The target is a glycosyltransferase family 9 protein from Maribacter.

Target sequence: MAGNKFLVIQQKMIGDVLNSTLICEHLKIHFPDATVHYVINEHTLPVVEGNPHIDKIILFKKEYKRSKIKFYKFLKDFKQEEYAAVIDVYCKTESNLISYFAKSKTKISYEKWYSKFIYTDLFRYSNSTDSELGLAVENRLLLLSPLIQNLK

Starting nanobody (VHH), numbered sequentially along the chain: QVQLQESGGGLVQPGGSLRLSCAASGRTFDIEDFSWFRQAPGKEREFVAVALGLTILPFYADSVQGRFTVSRDDAKNTVYLQMNSLKPEDTAVYYCAIELSTGDPSSYDYWGQGTQVTVSS

Structure prediction before any mutation:
């Protein structure tokens, strides 16, 4: 691998942003030298500020949705880094584009019919209503499978 | 309230062409993706094509690649599906769908009512 830098992307609401720090934590546990960059929406910053498992917080600003020029400039910044892996927890158009621009040989997300062209590793997201709290954790841990070959 | 309305379906002979439209109302969707799905009787709904909001690159299912073309007109809040070289296997109800940024992965937040396409001699 070209270093130990990881990009994690979660652009949903504060609950999902907080829960997805589980991914950042496991990366630090299993790769003690890891550098973790976390992409979040600007308004969710307070829930992760000071988190010891995140080395750099990258803010997606509301203006990027309204200005294609500003969004494109933001996307180009991801070409300046080389990541050992990109873990796209959000899997929406914005994060699909961030993942596309990011320089990495390993790009992980949830299965979405057009995402085959962006990601190297795809997993099925479960929407079961029987156990949402357990499934939320399981869905996030599933994305670590290509990187962490332990457990079970 | 957001509504999606498909139109342009009908009966066509094998080898023929149809152009489907999906008009969105209730808000503007200039950065969201418009997707086409289809469902034949007794089969699961399957992906057909997507017109992405933030890039001009469309994506197609293998079964329609080279025959179908998706496009969008953001000024009219409308997406189109040009279907050429139609085959009996293309017979289905065609649906338009939009995925919001706040939805779960692999979920679609808005669906149209569908338009029937029948390819038959």
């Amino acid at each position: 691998m070209a270093g130990n830098k990881f990009l994690v992307i979660q652009q949903k609401m504060i609950g999902d942003v907080l829960n997805s720090t589980l991914i950042c934590e496991h990366l630090k546990i299993h790769f003690p030298d890891a550098t973790v960059h976390y992409v979040i929406n600007e308004h969710t910053l307070p829930v992760v500020e000071g988190n010891p498992h995140i080395d750099k917080i990258i803010l997606f600003k509301k203006e990027y949705k309204r200005s294609k020029i500003k969004f494109y400039k933001f996307l180009k910044d991801f070409k300046q880094e080389e990541y050992a892996a990109v873990i796209d927890v959000y899997c929406k158009t914005e994060s699909n584009l961030i993942s596309y621009f990011a320089k990495s040989k390993t790009k992980i997300s949830y299965e979405k019919w057009y995402s085959k062209f962006i990601y190297t590793d795809l997993f099925r997201y479960s929407n079961s209503t029987d156990s949402e709290l357990g499934l939320a954790v399981e869905n996030r841990l599933l994305l670590l499978s290509p990187l962490i070959q332990n457990l079970k | 309230q957001v509504q999606l309305q498909e139109s342009g379906g009908g009966l066509v002979q094998p080898g023929g062409s149809l152009r489907l439209s999906c008009a969105a109302s209730g808000r503007t969707f200039d950065i969201e993706d418009f997707s086409w799905f289809r469902q034949a009787p007794g089969k699961e709904r399957e992906f057909v094509a997507v017109a992405l909001g933030l890039t001009i690159l469309p994506f197609y299912a293998d079964s329609v690649q080279g025959r179908f073309t998706v496009s969008r007109d953001d000024a009219k809040n409308t997406v189109y599906l040009q279907m050429n070289s139609l085959k009996p296997e293309d017979t289905a109800v065609y649906y338009c769908a939009i995925e919001l940024s706040t939805g779960d992965p692999s979920s679609y937040d808005y669906w149209g009512q569908g338009t029937q396409v029948t390819v038959s001699s």

All structures and effects on binding described here come from computation, not from experiment.

The first mutant, L100D in the binder's CDR3, is computed to be unfavorable. It trades a hydrophobic side chain for a charged one, but neither version can be placed reliably on the target, so contacts cannot explain the result. The starting design remains the reference, the best design so far, on which each new mutant is built and against which it is judged.

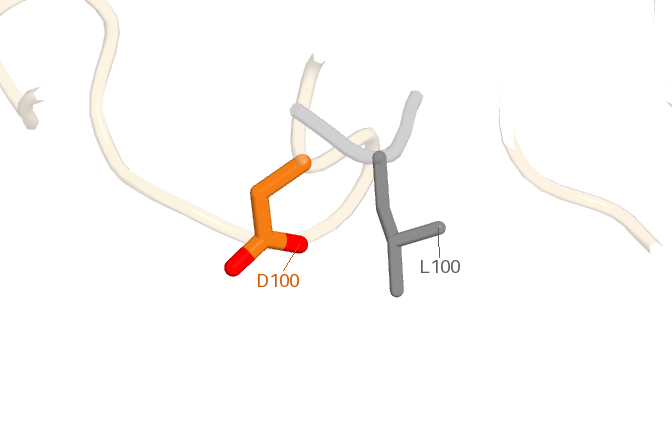
L100D is shown with the old side chain in gray and the new one in orange; target residues, otherwise blue, are too distant to be drawn. These views use one predicted model apiece and draw its polar contacts as dashes; the discussion ignores those that don't recur across predictions.

S107D, also in CDR3, is likewise computed to be unfavorable. The binding mode is uncertain with either serine or aspartate, leaving no structural explanation, and the reference is unchanged.

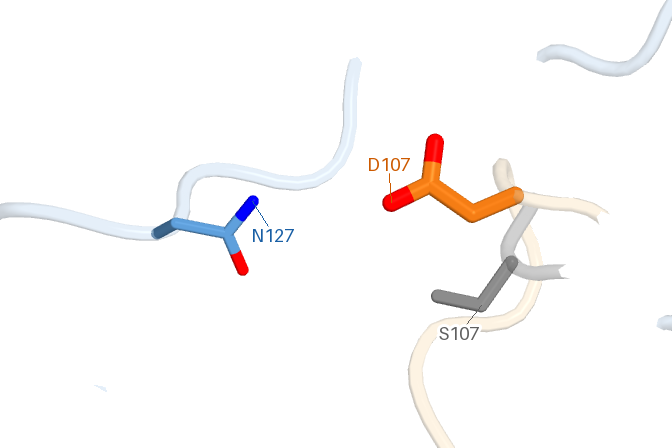
S107D is shown with target Asn127.

The CDR3 substitution Y108I is computed to be strongly favorable. The nanobody now has a well-defined placement, with its Ile108 resting against target Trp113. A compact, branched hydrocarbon may fit beside the indole ring better than a long phenol does, although the uncertain starting model prevents a direct comparison. This mutant becomes the reference.

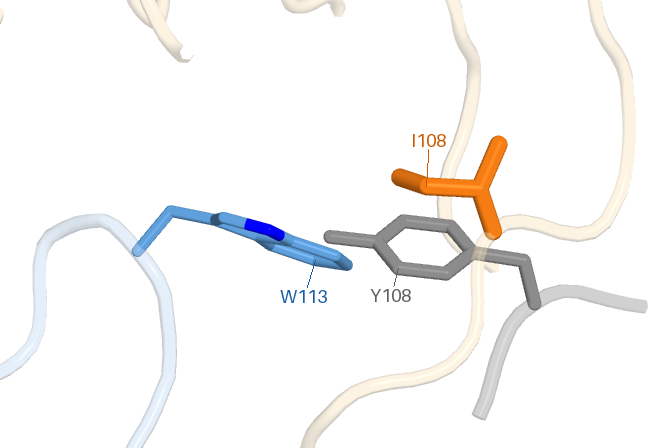
Y108I is shown with target Trp113.

For G103P in CDR3, the computed effect is strongly unfavorable. Glycine only grazes target Lys12 and Lys92, and proline has similarly marginal contact with target Lys12 and Tyr125. Farther away, binder Thr55 loses its packing against target Leu97, and binder Asp62 its salt bridge to target Lys116. Proline's ring restricts the backbone, which may reshape the loop and change how the nanobody sits. Gly103 stays.

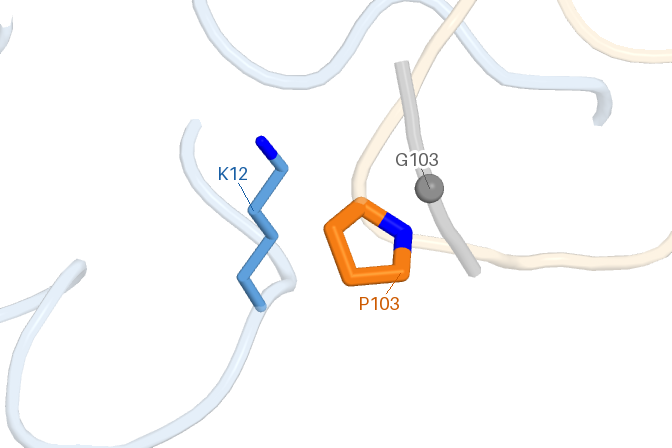
G103P is shown with target Lys12.

In CDR2, F59L is computed to be unfavorable. Binder Phe59 lies against a hydrophobic patch formed by target Tyr100, Tyr114, Phe117 and Ile118, of which leucine reaches only Tyr114. Binder Asp33 also loses its packing against target Thr93. Leucine is nonpolar too, but apparently lacks the breadth to span this largely aromatic surface, and it is not kept.

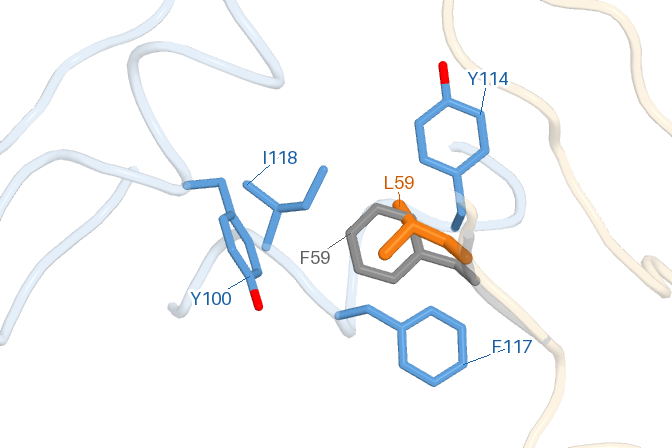
F59L is shown with target Tyr100, Tyr114, Phe117 and Ile118.

L54Y, another CDR2 substitution, is computed to be favorable. Leucine packs against target Lys65 and Phe71. Tyrosine keeps the Phe71 contact, lies against target Lys68 and forms a hydrogen bond to the backbone of Lys65. Elsewhere, binder Ile31 gains packing against target Glu94, and binder Asp33 a backbone hydrogen bond with target Thr93, while binder Thr55 and Asp62 lose their contacts with target Leu97 and Lys116, respectively. Tyrosine plausibly suits this mixed surface because its ring covers nonpolar atoms while its hydroxyl finds a polar partner. The reference now carries L54Y/Y108I.

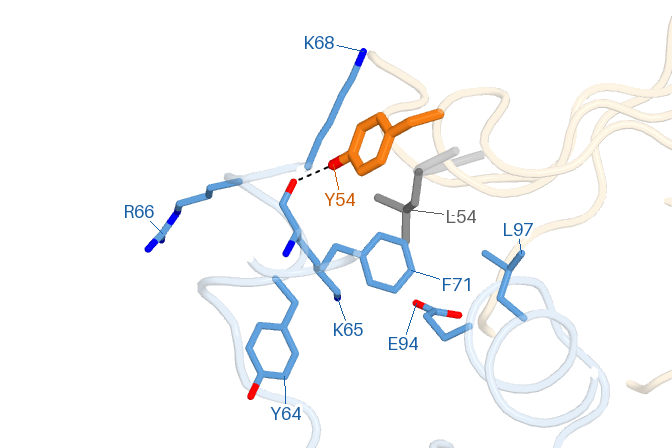
L54Y is shown with nearby target residues, including Lys65, Lys68, Phe71 and Glu94.

The CDR3 mutant P105F is computed to be strongly unfavorable. Phenylalanine retains proline's packing against target Tyr110 and Tyr125 and adds target Cys91. However, binder Ile31 leaves target Glu94, and the hydrogen bonds from binder Asp33 to target Thr93 and from binder Tyr54 to target Lys65 disappear. The bulkier residue seems to gain local contact at the expense of the wider interface, and Pro105 is retained.

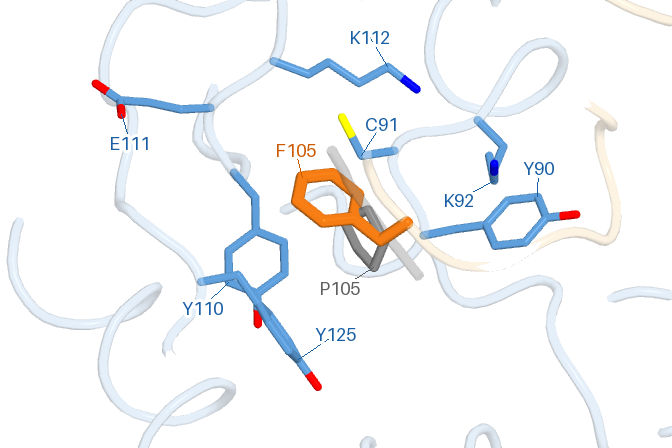
P105F is shown with its target neighbors, including Cys91, Tyr110 and Tyr125.

At the same position, P105D also has a strongly unfavorable computed effect. Whereas proline rests against target Tyr110 and Tyr125, the aspartate mutant has no dependable placement at all. A carboxylate is probably costly to bury beside these rings. Together, the two substitutions suggest a need for proline's compact, nonpolar and rigid shape, which the reference keeps.

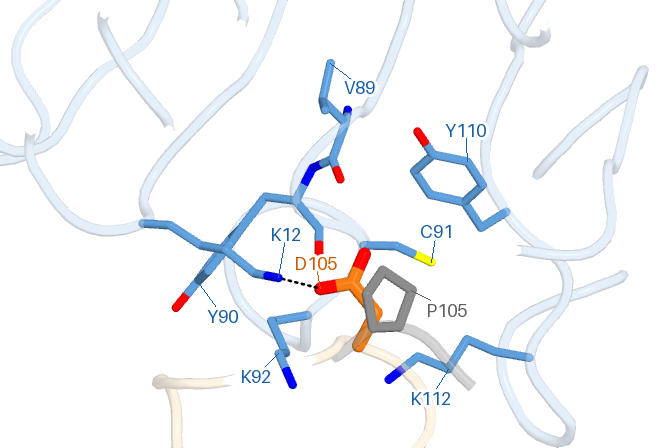
P105D is shown with nearby target residues, including Cys91, Lys92, Tyr110 and Lys112.

Back in CDR2, F59W is computed to be strongly unfavorable. The nanobody shifts on the target, and tryptophan packs against target Leu97 and Tyr100, giving up Tyr114, Phe117 and Ile118. Binder Ile56 gains contact with target Lys68, but binder Ile31 loses target Glu94, and binder Asp33 loses its hydrogen bonds to target Thr93 and Tyr114. With both a smaller and a larger side chain faring worse, Phe59 appears well sized for its patch, and it stays.

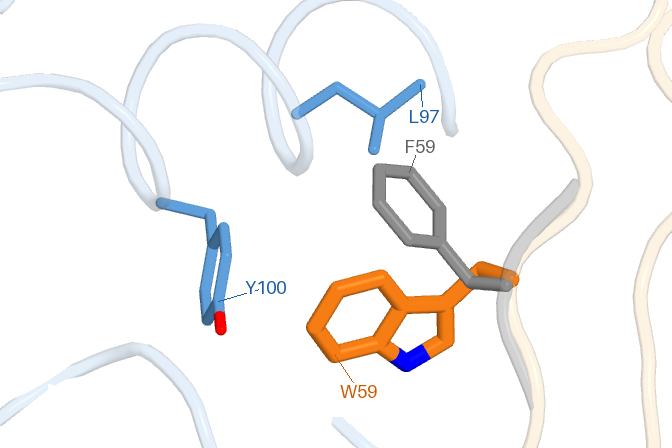
F59W is shown with target Leu97 and Tyr100, with the old binder superimposed on the new pose.

S101L in CDR3 is computed to be favorable. Serine and leucine both make a backbone hydrogen bond with target Tyr90, so the contacts that change lie elsewhere. Binder Gly53 gains a backbone hydrogen bond with target Thr93 as binder Asp33 loses its own. Binder Tyr54 exchanges its bond to the backbone of target Lys65 for a hydrogen bond and packing with target Glu94, which binder Ile31 no longer packs against. Leucine may therefore act indirectly, by adjusting how CDR2 meets the target. The reference becomes L54Y/S101L/Y108I.

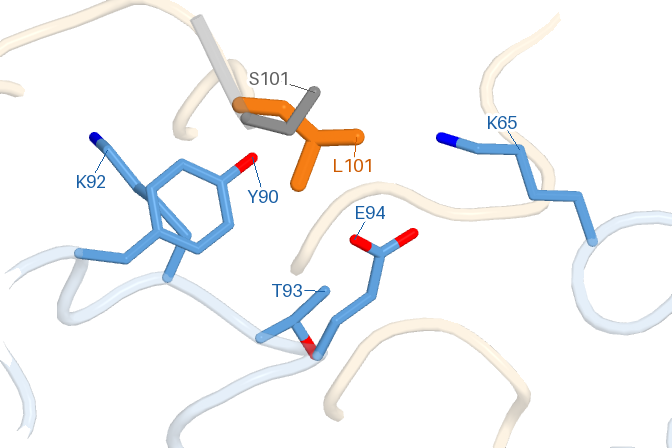
S101L is shown with target Lys65, Tyr90, Lys92, Thr93 and Glu94.

The reversion I108Y is computed to be strongly unfavorable. Isoleucine packs against target Trp113, whereas restoring tyrosine makes the whole binding mode uncertain again. Binder Tyr54 and Leu101 evidently cannot compensate, which supports the idea that the fit beside Trp113 helps to seat the nanobody. Ile108 is kept.

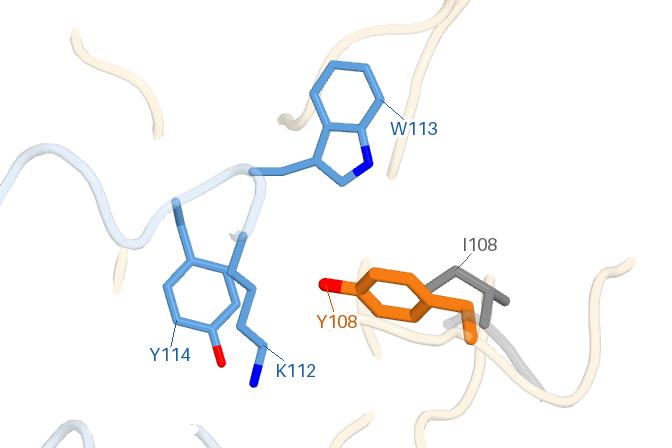
I108Y is shown with target Lys112, Trp113 and Tyr114.

With G53L in CDR2, the computed effect is strongly unfavorable. Glycine's backbone hydrogen bond with target Thr93 gives way to a glancing contact. Binder Leu52 and Ile56 both lose their packing against target Leu97, and Ile56 also leaves target Phe101. An added side chain may crowd the loop or alter its turn, lifting these neighbors off the target. The reference keeps Gly53.

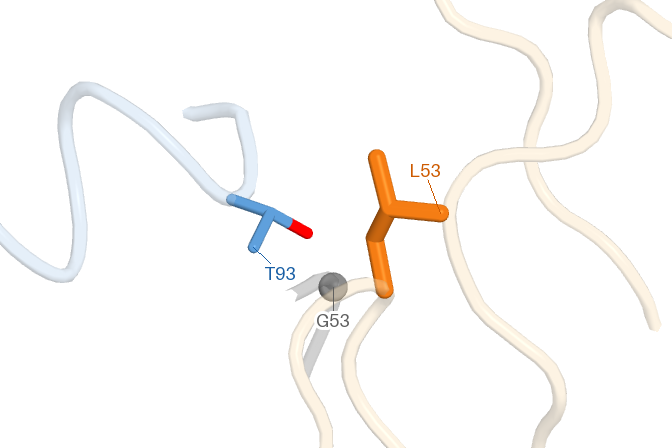
G53L is shown with target Thr93.

G103S in CDR3 is computed to be strongly unfavorable. In the current reference, binder Gly103 makes a backbone hydrogen bond with target Lys92, and serine keeps it while adding a side-chain bond to the same lysine. Yet binder Gly53 loses its bond with target Thr93, and binder Ile56 its packing against target Phe71 and Leu97. As with proline, the losses appear far from the substitution, suggesting that glycine's small size or backbone freedom matters more than an extra hydrogen bond. Serine is not carried forward.

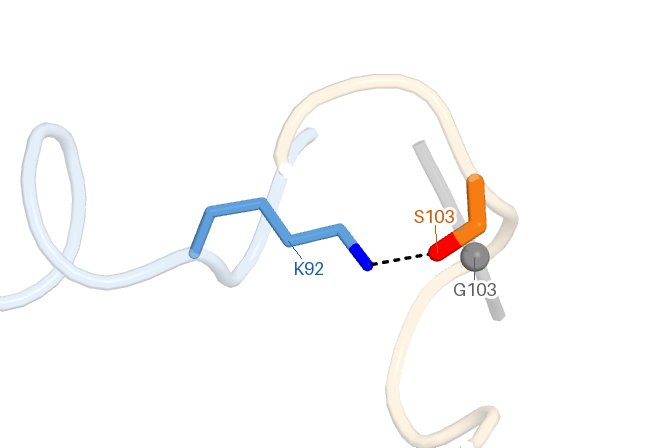
G103S is shown with target Lys92.

The CDR2 mutant G53F is computed to be strongly unfavorable as well. Phenylalanine merely brushes target Glu94, and the backbone bond with target Thr93 is gone. Binder Gly103 gains a backbone hydrogen bond with target Lys12, but binder Leu52 loses target Leu97, and binder Ile56 loses target Phe71 and Leu97. Aromatic and aliphatic replacements thus do similar damage, pointing to limited room or a backbone shape that needs glycine. The reference is unchanged.

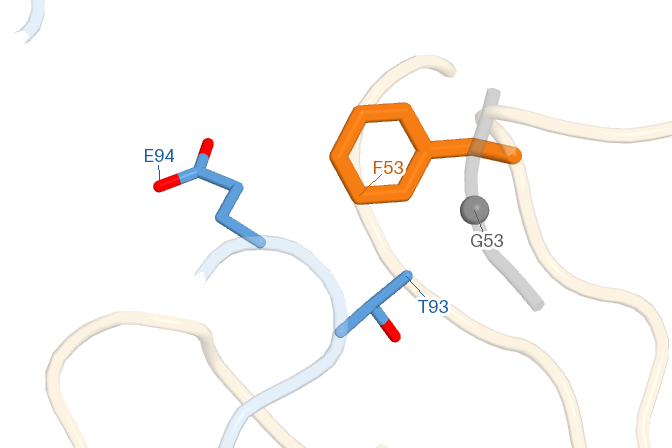
G53F is shown with target Thr93 and Glu94.

For L101V in CDR3, the computed effect is unfavorable. Valine preserves the backbone hydrogen bond with target Tyr90, but binder Gly53 loses its bond with target Thr93. That bond is present with leucine and absent with both serine and valine, so leucine's length or shape probably matters more than hydrophobicity alone. Leu101 stays.

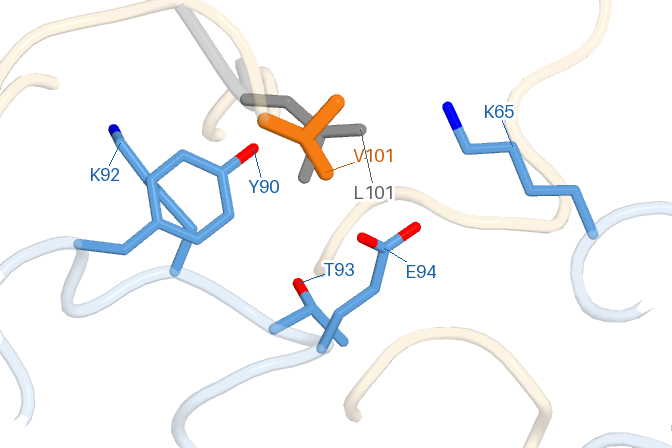
L101V is shown with target Lys65, Tyr90, Lys92, Thr93 and Glu94.

The best design overall is L54Y/S101L/Y108I, a combination computed to be strongly favorable relative to the starting nanobody.

Final sequence: QVQLQESGGGLVQPGGSLRLSCAASGRTFDIEDFSWFRQAPGKEREFVAVALGYTILPFYADSVQGRFTVSRDDAKNTVYLQMNSLKPEDTAVYYCAIELLTGDPSSIDYWGQGTQVTVSS

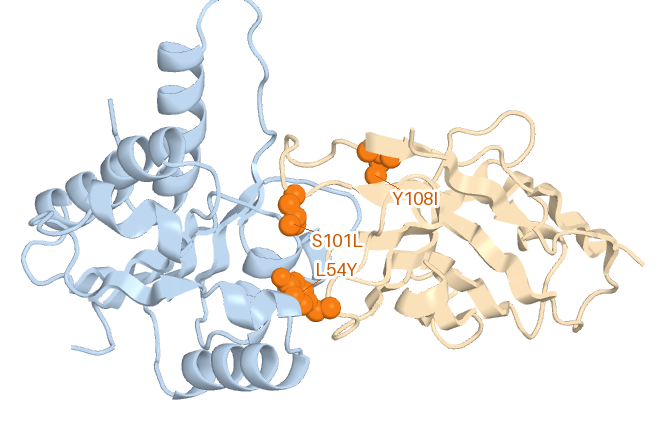
The final complex is shown with the target in pale blue, the binder in pale orange and the side chains changed by L54Y/S101L/Y108I as orange spheres.

Against this target, the predictions favor closely fitted nonpolar side chains on its aromatic and aliphatic surfaces. The clearest preference is for isoleucine over tyrosine at binder position 108, beside target Trp113, which binder framework residues Phe37 and Phe47 also contact. Binder position 59 favors phenylalanine across target Tyr100, Tyr114, Phe117 and Ile118, and position 105 favors proline against target Cys91, Tyr110 and Tyr125. At binder position 54, tyrosine combines packing against target Lys65 and Phe71 with a hydrogen bond to target Glu94. Binder Leu52, Ile56 and Leu57, which are not varied here, cover target Leu97.

The modelled polar contacts rely heavily on the backbone, with binder Gly53 bonding to target Thr93, binder Leu101 to target Tyr90, and binder Leu100, Gly103 and Asp104 to target Lys92. Here the predictions favor glycine at 53 and 103 and leucine at 101. Acidic side chains also take part, though their importance is untested: binder Asp33 forms hydrogen bonds with target Thr93 and Tyr114, binder Glu99 pairs with target Lys92 and Lys112, and binder Asp74 with target Lys68.

In the binder, the predictions argue against bulk at 53, proline or serine at 103, leucine or tryptophan at 59, and a large ring or negative charge at 105. Aspartate at 100 or 107 is also disfavored, at least in the starting design. Above all, they favor keeping CDR2 and CDR3 seated together, since a new local contact can come with greater losses elsewhere in the interface.